# Tuning a minibinder against a phage terminase small subunit

The starting design is a 64-residue minibinder that lays two helices against its target, a phage terminase small subunit from Escherichia coli.

Target sequence: TAHEEVLYRLRLAQARLKGVQARSAKAAIKKELLPDFSGWIEGTLEADGGQQDEVIATLMVWAIDCGDLPLALRIGAYVVRHNLIMPDNFGRTAATVLTEEICNPVLTQAGTDADADLSAFIEPLDTLREIVTDQDMLDEV

Starting binder sequence: MTKKRFEIFKSVIELEAEYDKEGKEALKKFVKILEKDPKISDEELEKIVEEMRKKVEEEKRKNQ

Folding the sequences together gives this model.
Amino acid sequence: TAHEEVLYRLRLAQARLKGVQARSAKAAIKKELLPDFSGWIEGTLEADGGQQDEVIATLMVWAIDCGDLPLALRIGAYVVRHNLIMPDNFGRTAATVLTEEICNPVLTQAGTDADADLSAFIEPLDTLREIVTDQDMLDEV
Amino acid sequence: MTKKRFEIFKSVIELEAEYDKEGKEALKKFVKILEKDPKISDEELEKIVEEMRKKVEEEKRKNQ
């Protein structure tokens, strides 16, 4: 099926990522690979089917890791609305994963860069609030 | 992160954007509080942030 094919492509990408140690190098590879999944992303979001899908859930996290917050929030709105199961070692809900994975790097940046201008995050955080307002979030961390 | 802590965090980001220099100082203090006491309650954190907001707003009024 189409899902099996895209999952196979995801598995190949994940195997490539396992061979890379540095987090920044992983992010660069994810950024390189995300366009290869654009057809799956756009088709999934337009169909709005809500079936469990490890691929779309993983790509949400990849978009965050790459700093592509507009893409992450577009995917996140779908994933959270349908409460998809996340590829998460701690069993966090989709809403919790989206919130923590977006917010934690912003907190780190604020703490490590005295000159950080974080105003660019206000609109993404407003969108995030809208996405998660009607969802249950678990305090996993 | 709880919904309440997310709202508190977001409010400090908004403070930084609205008041620039004074807001950046508040944000730095916010981060340091969390580093020193990561288990601080949401209620206590909210009180601290509200006090910071009041001070920043007062400083802005005085400079006008």
């Amino acid at each position: 099926t189409a899902h099996e094919e895209v999952l196979y492509r995801l598995r190949l990408a994940q195997a490539r990522l396992k061979g890379v140690q540095a987090r920044s190098a992983k992010a660069a590879i994810k950024k390189e690979l995300l366009p290869d999944f654009s057809g799956w992303i756009e088709g999934t979001l337009e169909a709005d089917g809500g079936q469990q899908d490890e691929v779309i859930a993983t790509l949400m996290v990849w978009a965050i890791d790459c700093g592509d917050l507009p893409l992450a929030l577009r995917i996140g709105a779908y994933v959270v609305r349908h409460n998809l199961i996340m590829p998460d070692n701690f069993g966090r809900t989709a809403a919790t994963v989206l919130t923590e994975e977006i917010c934690n790097p912003v907190l780190t940046q604020a703490g490590t860069d005295a000159d950080a201008d974080l105003s660019a995050f206000i609109e993404p955080l407003d969108t995030l609030r809208e996405i998660v307002t009607d969802q249950d979030m678990l305090d996993e961390v | 992160m709880t919904k309440k802590r997310f709202e508190i965090f977001k409010s400090v980001i908004e403070l930084e954007a609205e008041y620039d220099k004074e807001g950046k100082e508040a944000l730095k203090k916010f981060v340091k509080i969390l580093e020193k006491d990561p288990k601080i309650s949401d209620e206590e954190l909210e009180k601290i942030v509200e006090e910071m907001r009041k001070k920043v707003e007062e400083e802005k009024r005085k400079n006008q």

The binder's first helix presents Phe6, Phe9 and Ile13 to a largely hydrophobic target surface that includes Cys103, Val106, Leu107, Leu118, Leu125 and Leu128. Alongside, its Glu7 and Lys10 form salt bridges with target Arg129 and Asp126. Its second helix covers the target from Leu107 to Leu118, using Leu27, Lys28, Phe30 and Val31.

Nothing here has been assayed: all structures and effects on binding are a model's predictions. Each candidate carries replacements in the binder and is compared with the baseline, the best design so far.

## 1. Phe6→Leu and Phe30→Met

The predicted effect of Phe6→Leu with Phe30→Met on binding is strongly detrimental. In the baseline, Phe6 rests against target Thr99, Cys103, Leu128 and Arg129, while Phe30 covers Leu107. The candidate has no reliable pose. Both new side chains are hydrophobic, so losing the broad aromatic rings may be the problem, though neither replacement can be singled out.

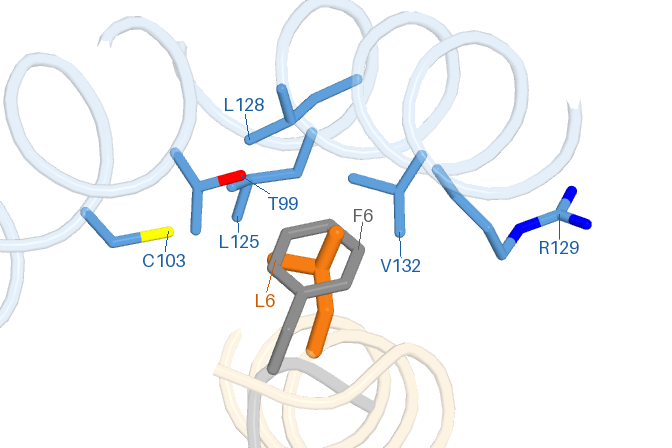
Phe6→Leu near target Thr99, Cys103, Leu128 and Arg129, with the old side chain gray, the new one orange and target residues blue. Only one of the repeated predictions is pictured each time, with dashes for its possible hydrogen bonds; only those that persist from model to model count as bonds in the text.

## 2. Glu16→Leu and Lys28→Tyr

For the Glu16→Leu, Lys28→Tyr variant, predicted binding strength shrinks sharply. Binder Glu16 sits near the like charge of target Asp117, and Lys28 touches target Ala114. Leucine should remove that repulsion, yet the model cannot place this candidate with confidence, and the cause remains unclear.

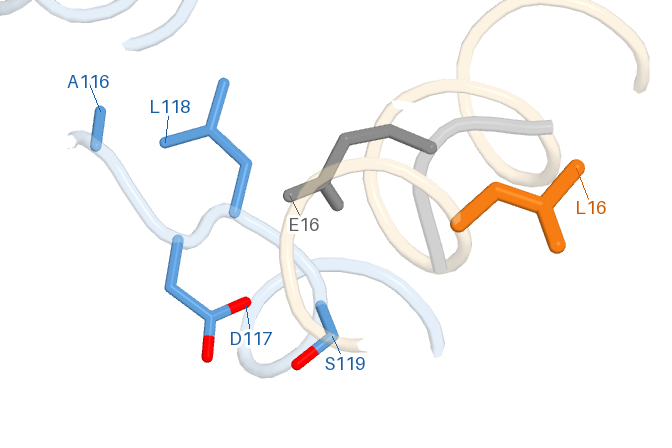
Glu16→Leu, overlaid on the earlier pose, beside target Asp117, Leu118 and Ser119.

## 3. Met1→Gln and Glu16→Lys

In the model, Met1→Gln with Glu16→Lys appears to compromise binding severely. Binder Met1 touches target Cys103 and hydrogen-bonds through its backbone to Glu100. Lysine at position 16 could in principle attract target Asp117, but no dependable pose emerges. Polar glutamine may be a poor substitute for methionine, or the lysine may itself be unwelcome.

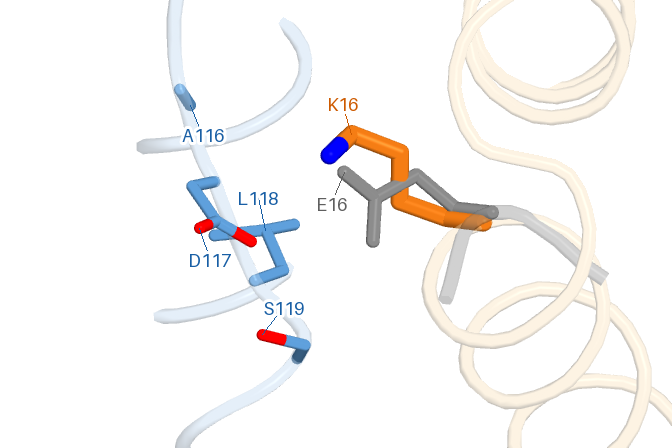
Glu16→Lys, superimposed on the earlier pose, near target Ala116, Asp117 and Ser119.

## 4. Phe6→Met, Glu16→Arg and Ala17→Phe

The computed effect of Phe6→Met, Glu16→Arg and Ala17→Phe is very unfavorable. The candidate gives up the ring between target Cys103 and Arg129, reverses the charge near Asp117, and adds bulk where little Ala17 meets target Ser119. Lost packing and crowding are both plausible, but the pose is too uncertain to tell.

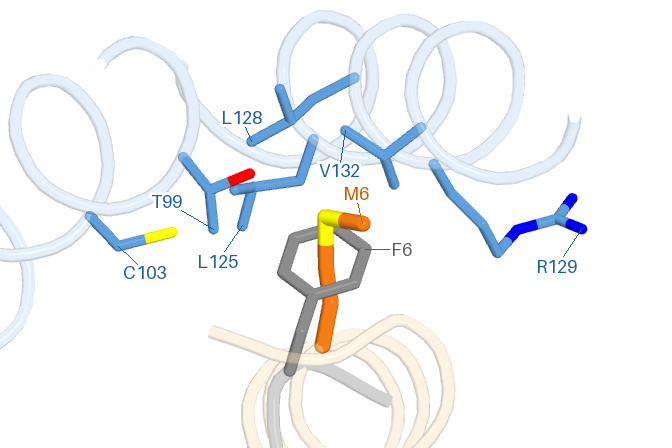
Phe6→Met among target Thr99, Cys103, Leu128 and Arg129.

## 5. Phe9→Tyr, Glu16→Arg and Ala17→Tyr

With Phe9→Tyr, Glu16→Arg and Ala17→Tyr, expected binding strength falls steeply. Binder Phe9 lies among target Cys103, Val106, Leu107 and Leu125, an oily setting for tyrosine's hydroxyl. Arginine at 16 and a ring at 17 again accompany an unresolved pose, so the blame cannot be assigned.

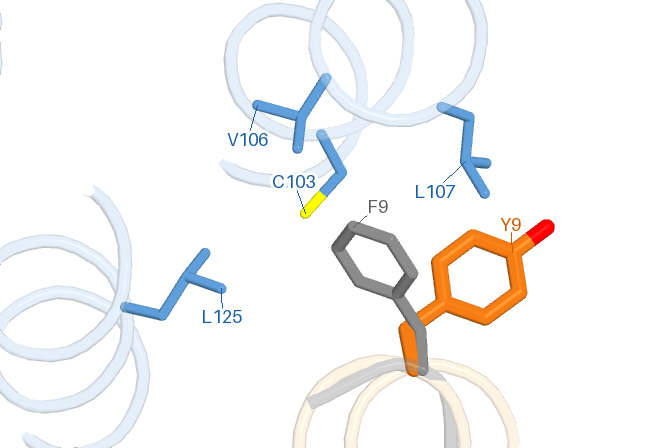
Phe9→Tyr, laid onto the earlier pose, with target Cys103, Val106, Leu107 and Leu125.

## 6. Met1→Arg

By the model's estimate, Met1→Arg badly compromises binding. Arginine might seem a natural partner for target Glu100, but this replacement alone leaves no trustworthy pose. Methionine's particular shape and nonpolar character, next to target Cys103, may matter more than a possible charge pair.

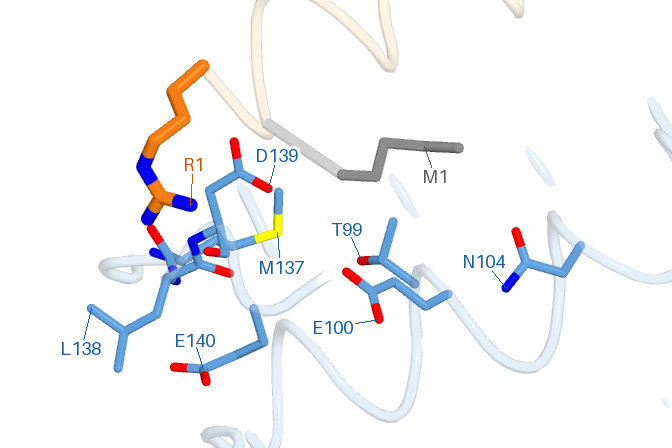
Met1→Arg, overlaid on the earlier pose, near target Glu100, Met137 and Asp139.

## 7. Val31→Ala

The predicted effect of Val31→Ala on binding is favorable. Valine touches target Gly111, whereas alanine settles against Ala110. Binder Glu16 and Lys32 gain hydrogen bonds to the target backbone at Ser119 and Gly111, respectively, and Leu34 reaches Leu107, although Phe9 loses Leu125. The smaller side chain may let the second helix reseat. This candidate becomes the baseline.

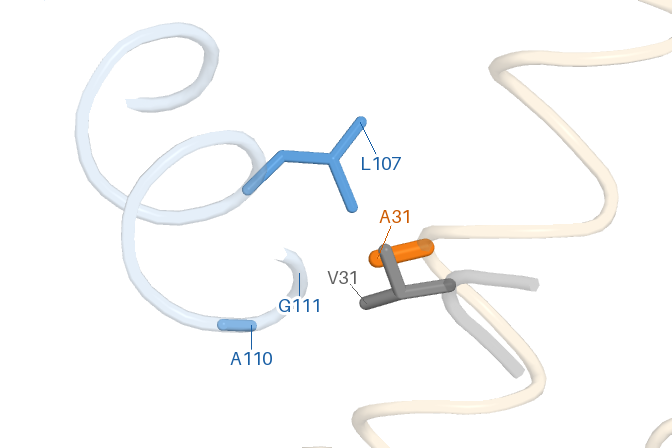
Val31→Ala facing target Leu107, Ala110 and Gly111.

## 8. Phe9→Tyr

For the Phe9→Tyr variant, modelled binding strength drops sharply. In this baseline, Phe9 nestles against target Cys103, Val106 and Leu107, and adding just a hydroxyl leaves the placement uncertain. The site probably lacks either room or a hydrogen-bonding partner for it. This replacement could be enough to account for candidate 5.

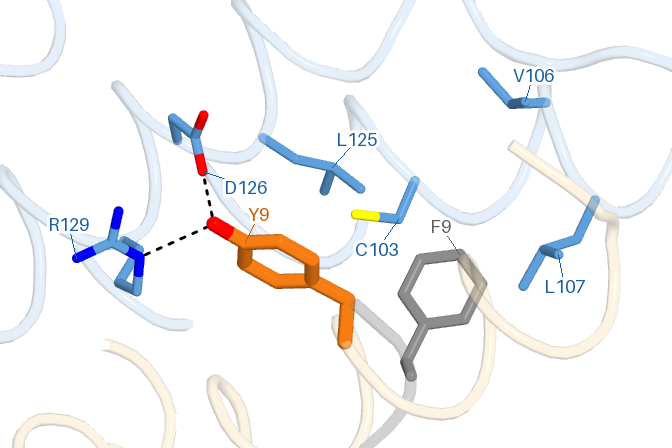
Phe9→Tyr beside target Cys103, Val106, Leu107 and Leu125.

## 9. Glu16→Asp and Ala17→Val

In the prediction, Glu16→Asp with Ala17→Val appears to boost binding. The shorter Asp16 only grazes target Leu118, giving up glutamate's hydrogen bonds to the target backbone but also its closeness to Asp117. Where alanine merely brushes target Ser119 and Ile122, Val17 packs against both and against Leu118.

Elsewhere, binder Phe9 and Ile13 gain contact with Leu125 and Lys24 hydrogen-bonds to the Ala116 backbone, while Met1, Leu27 and Lys32 lose contacts. Less repulsion and fuller packing may both contribute. Both replacements enter the baseline.

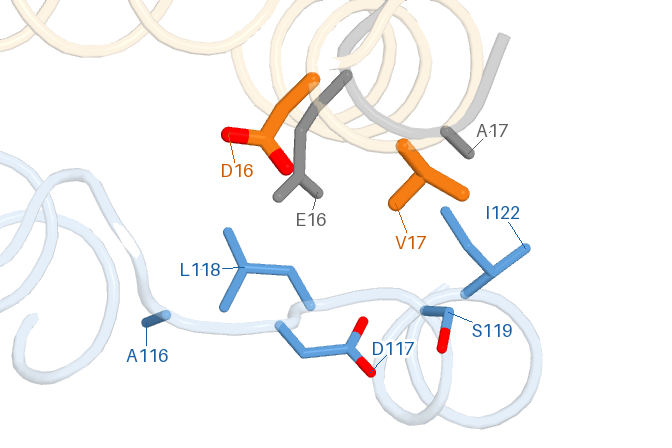
Glu16→Asp and Ala17→Val with target Asp117, Leu118, Ser119 and Ile122.

## 10. Phe6→Leu

The modelled effect of Phe6→Leu on binding is strongly detrimental. Phenylalanine here spans target Thr99, Cys103, Leu125, Leu128 and Arg129, while leucine retains only Leu128 and Arg129. Binder Met1 gains Cys103 but loses its backbone hydrogen bond to Glu100. The ring seems necessary to bridge this site, consistent with candidates 1 and 4.

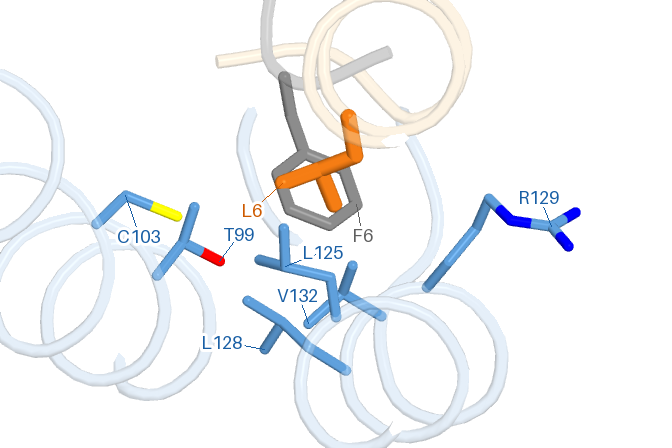
Phe6→Leu amid target Thr99, Cys103, Leu125, Leu128 and Arg129.

## 11. Leu27→Ile and Lys29→Glu

For the Leu27→Ile, Lys29→Glu variant, predicted binding strength shrinks. Ile27 keeps leucine's contact with target Ala110 and adds Leu118, while position 29 has no stable target contact in either form. Binder Asp16 also gains packing on Leu118, but Lys24 loses its hydrogen bond to the Ala116 backbone. That loss, or the added negative charge, may outweigh the extra packing.

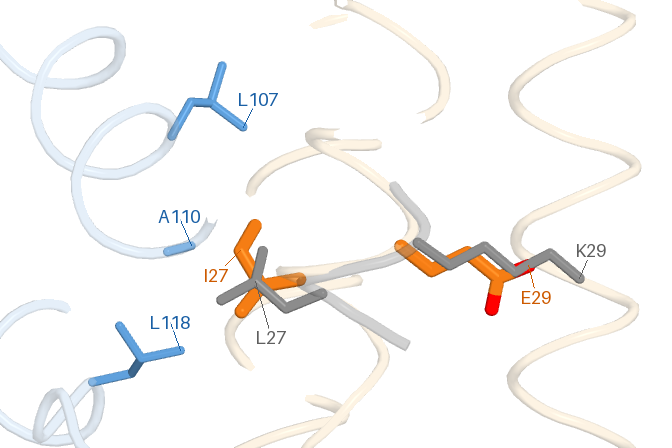
Leu27→Ile and Lys29→Glu, with target Leu107, Ala110 and Leu118.

## 12. Lys3→Met, Arg5→Asp and Phe9→Glu

According to the model, Lys3→Met, Arg5→Asp and Phe9→Glu together greatly weaken binding. Methionine cannot make the hydrogen bonds that Lys3 offers the target backbone at Thr133 and Gln135, while Arg5 has no regular partner to lose. Putting a charge into Phe9's hydrophobic site is the likeliest problem, but that is an inference, with no convincing pose to inspect.

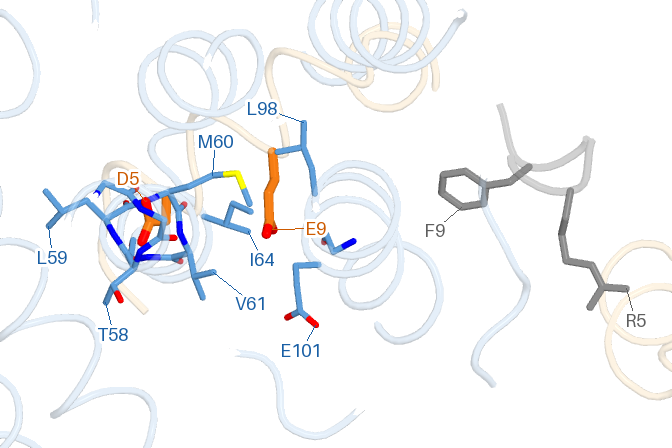
Phe9→Glu and Arg5→Asp, laid onto the earlier pose, with target residues including Ile56, Met60, Trp62 and Glu101.

## 13. Lys10→Phe, Glu25→Lys and Ala31→Val

The computed effect of Lys10→Phe, Glu25→Lys and Ala31→Val is favorable. Position 10 gives up its salt bridge to target Asp126 but escapes the like charge of Arg129, and the ring extends its packing from Leu125 and Asp126 to Ile122 and Arg129. Position 25 stays without a steady target contact, and the restored Val31 touches the target only lightly.

Binder Lys24 gains contact with Asp115, Glu14 no longer sits close to Asp126, and Leu34 leaves Leu107. No single replacement can take the credit, and all three pass into the baseline.

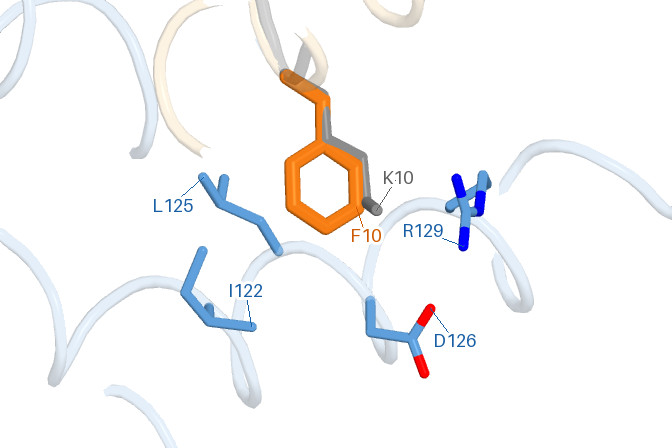
Lys10→Phe against target Ile122, Leu125, Asp126 and Arg129.

## 14. Met1→Leu

For the Met1→Leu variant, expected binding strength falls sharply. Leucine preserves the packing and backbone hydrogen bond with target Glu100 but trades Cys103 for Thr99. Methionine's longer, unbranched chain may fit better, though such modest contact changes do not explain so large a drop.

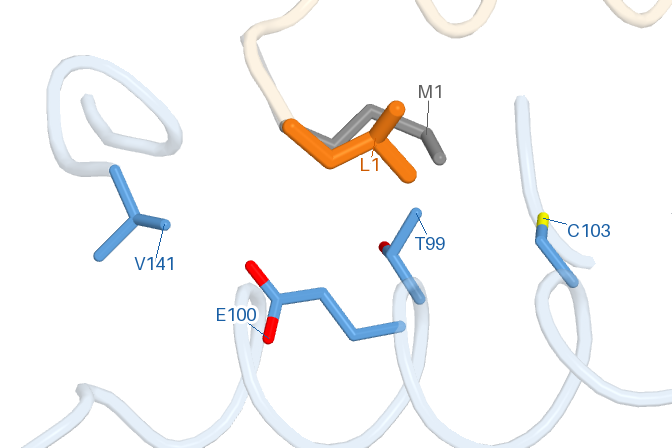
Met1→Leu near target Thr99, Glu100 and Cys103.

## 15. Phe10→Lys

In the model, Phe10→Lys appears to be neutral. Lysine loses the ring's packing on target Ile122 and Arg129 and regains the Asp126 salt bridge, along with the unfavorable closeness to Arg129. The two arrangements seem roughly equivalent, so Phe10 alone is unlikely to explain candidate 13's gain. The baseline keeps phenylalanine.

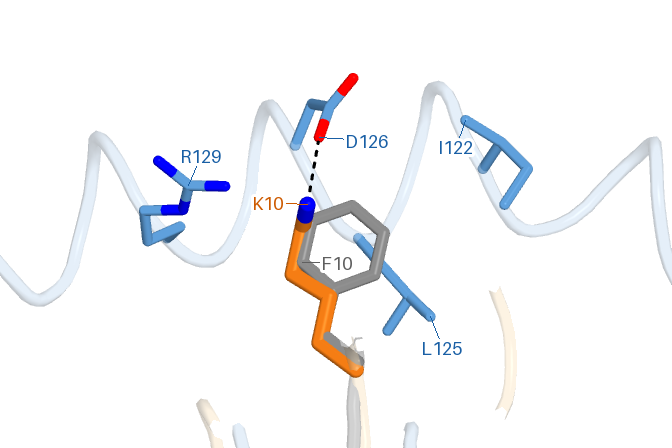
Phe10→Lys with target Ile122, Leu125, Asp126 and Arg129.

## 16. Glu7→Met

The predicted effect of Glu7→Met on binding is neutral. Methionine still lies against target Arg129 but cannot form glutamate's salt bridge. Binder Phe6 gains Val132 and Leu34 gains Leu107, while Phe9 loses Leu125. The bridge seems dispensable when packing is preserved. The baseline retains Glu7.

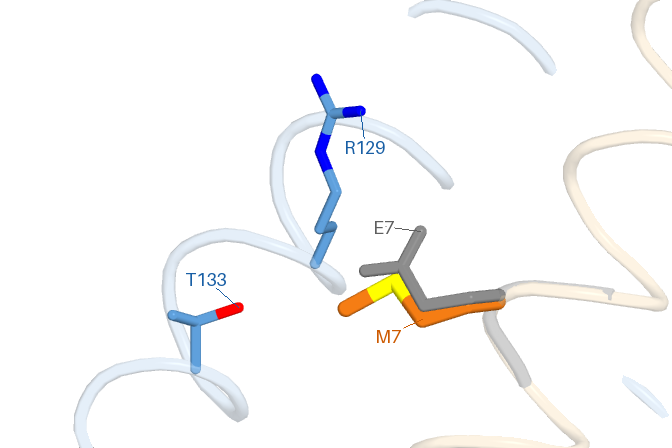
Glu7→Met beside target Arg129 and Thr133.

## 17. Glu7→Gln, Ile13→Pro and Val17→Ala

With Glu7→Gln, Ile13→Pro and Val17→Ala, computed binding strength shrinks drastically. The model finds no firm placement. Binder Ile13 normally covers target Leu118 and Leu125, and proline would both reduce that coverage and distort the first helix. It is the leading suspect, although the candidate also gives up Glu7's charge and Val17's bulk.

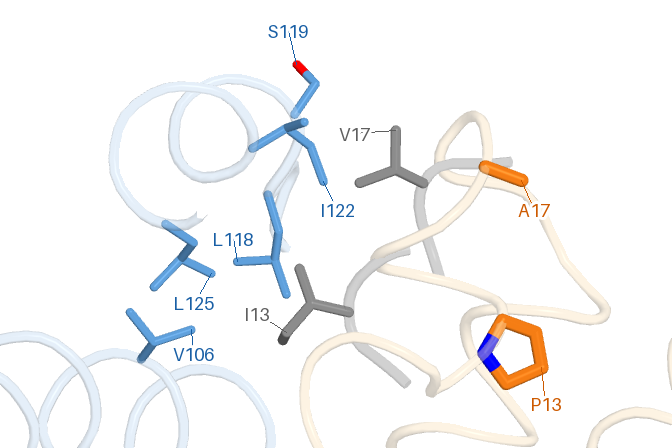
Val17→Ala and Ile13→Pro, overlaid on the earlier pose, near target Leu118, Ser119, Ile122 and Leu125.

## 18. Phe10→Met

In the prediction, Phe10→Met appears to compromise binding severely. Methionine keeps target Leu125 and Asp126 but loses Ile122 and Arg129, and binder Glu14 again sits near the like charge of Asp126. Lysine undergoes the same changes at little predicted cost, but it has a salt bridge to compensate. Methionine probably suffers from offering neither that bridge nor the ring's breadth.

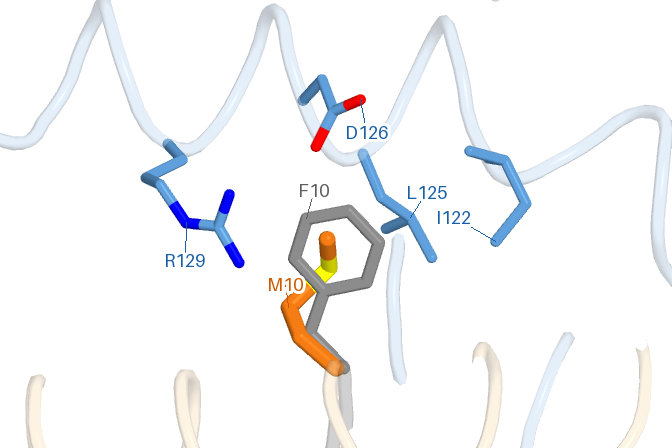
Phe10→Met among target Ile122, Leu125, Asp126 and Arg129.

## 19. Phe6→Met and Lys24→Leu

The modelled effect of Phe6→Met with Lys24→Leu is highly unfavorable. The candidate removes the ring from target Thr99, Cys103, Leu128 and Arg129, along with the lysine that touches Asp115 and hydrogen-bonds to the Ala116 backbone. No credible pose results, and either loss could contribute.

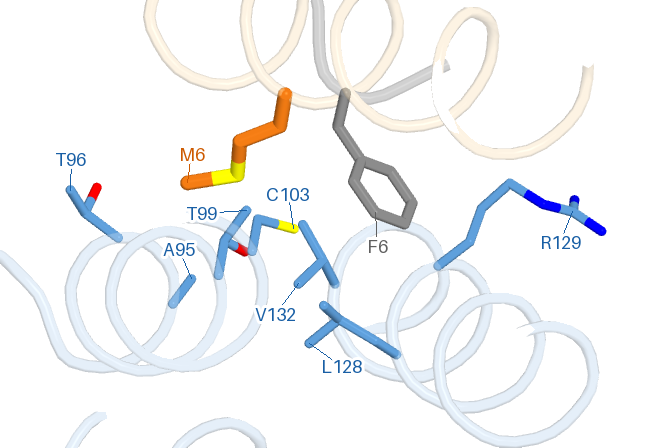
Phe6→Met near target Thr99, Cys103, Leu128 and Arg129.

## The final design

Candidate 13 is the best overall, with a confidently modelled interface and predicted binding far better than the start. It carries Lys10→Phe, Glu16→Asp, Ala17→Val and Glu25→Lys, with position 31 back at its original valine.

Final binder sequence: MTKKRFEIFFSVIELDVEYDKEGKKALKKFVKILEKDPKISDEELEKIVEEMRKKVEEEKRKNQ

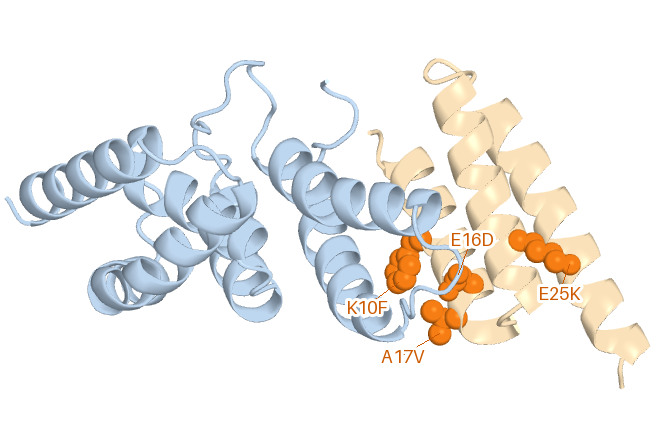
The final complex, with the target pale blue, the binder pale orange and side chains that differ from the start as orange spheres.

## What this target wants

The predictions favor a hydrophobic face on the binder's first helix, built around phenylalanines at 6 and 9. Phe6 bridges target Thr99 and Cys103 to Leu128 and Arg129, while Phe9 covers Cys103, Val106, Leu107 and Leu125. Ile13 and Val17 extend this face toward target Leu118 and Ile122, with valine favored in combination with the short Asp16. Methionine is preferred at position 1, beside target Glu100 and Cys103.

Position 10 accepts either a broad ring or a lysine that pairs with target Asp126, and position 7 accepts glutamate or methionine against Arg129. On the second helix, the best model keeps nonpolar Leu27 and Phe30 against target Ala110 and Leu107, with Lys24 hydrogen-bonded to the Ala116 backbone.

The predictions argue against leucine at 6, tyrosine at 9, methionine at 10, and arginine or leucine at 1. Methionine at 6, a charge at 9, proline at 13, a positive charge at 16 and rings at 17 also look risky, although these appear only alongside other replacements.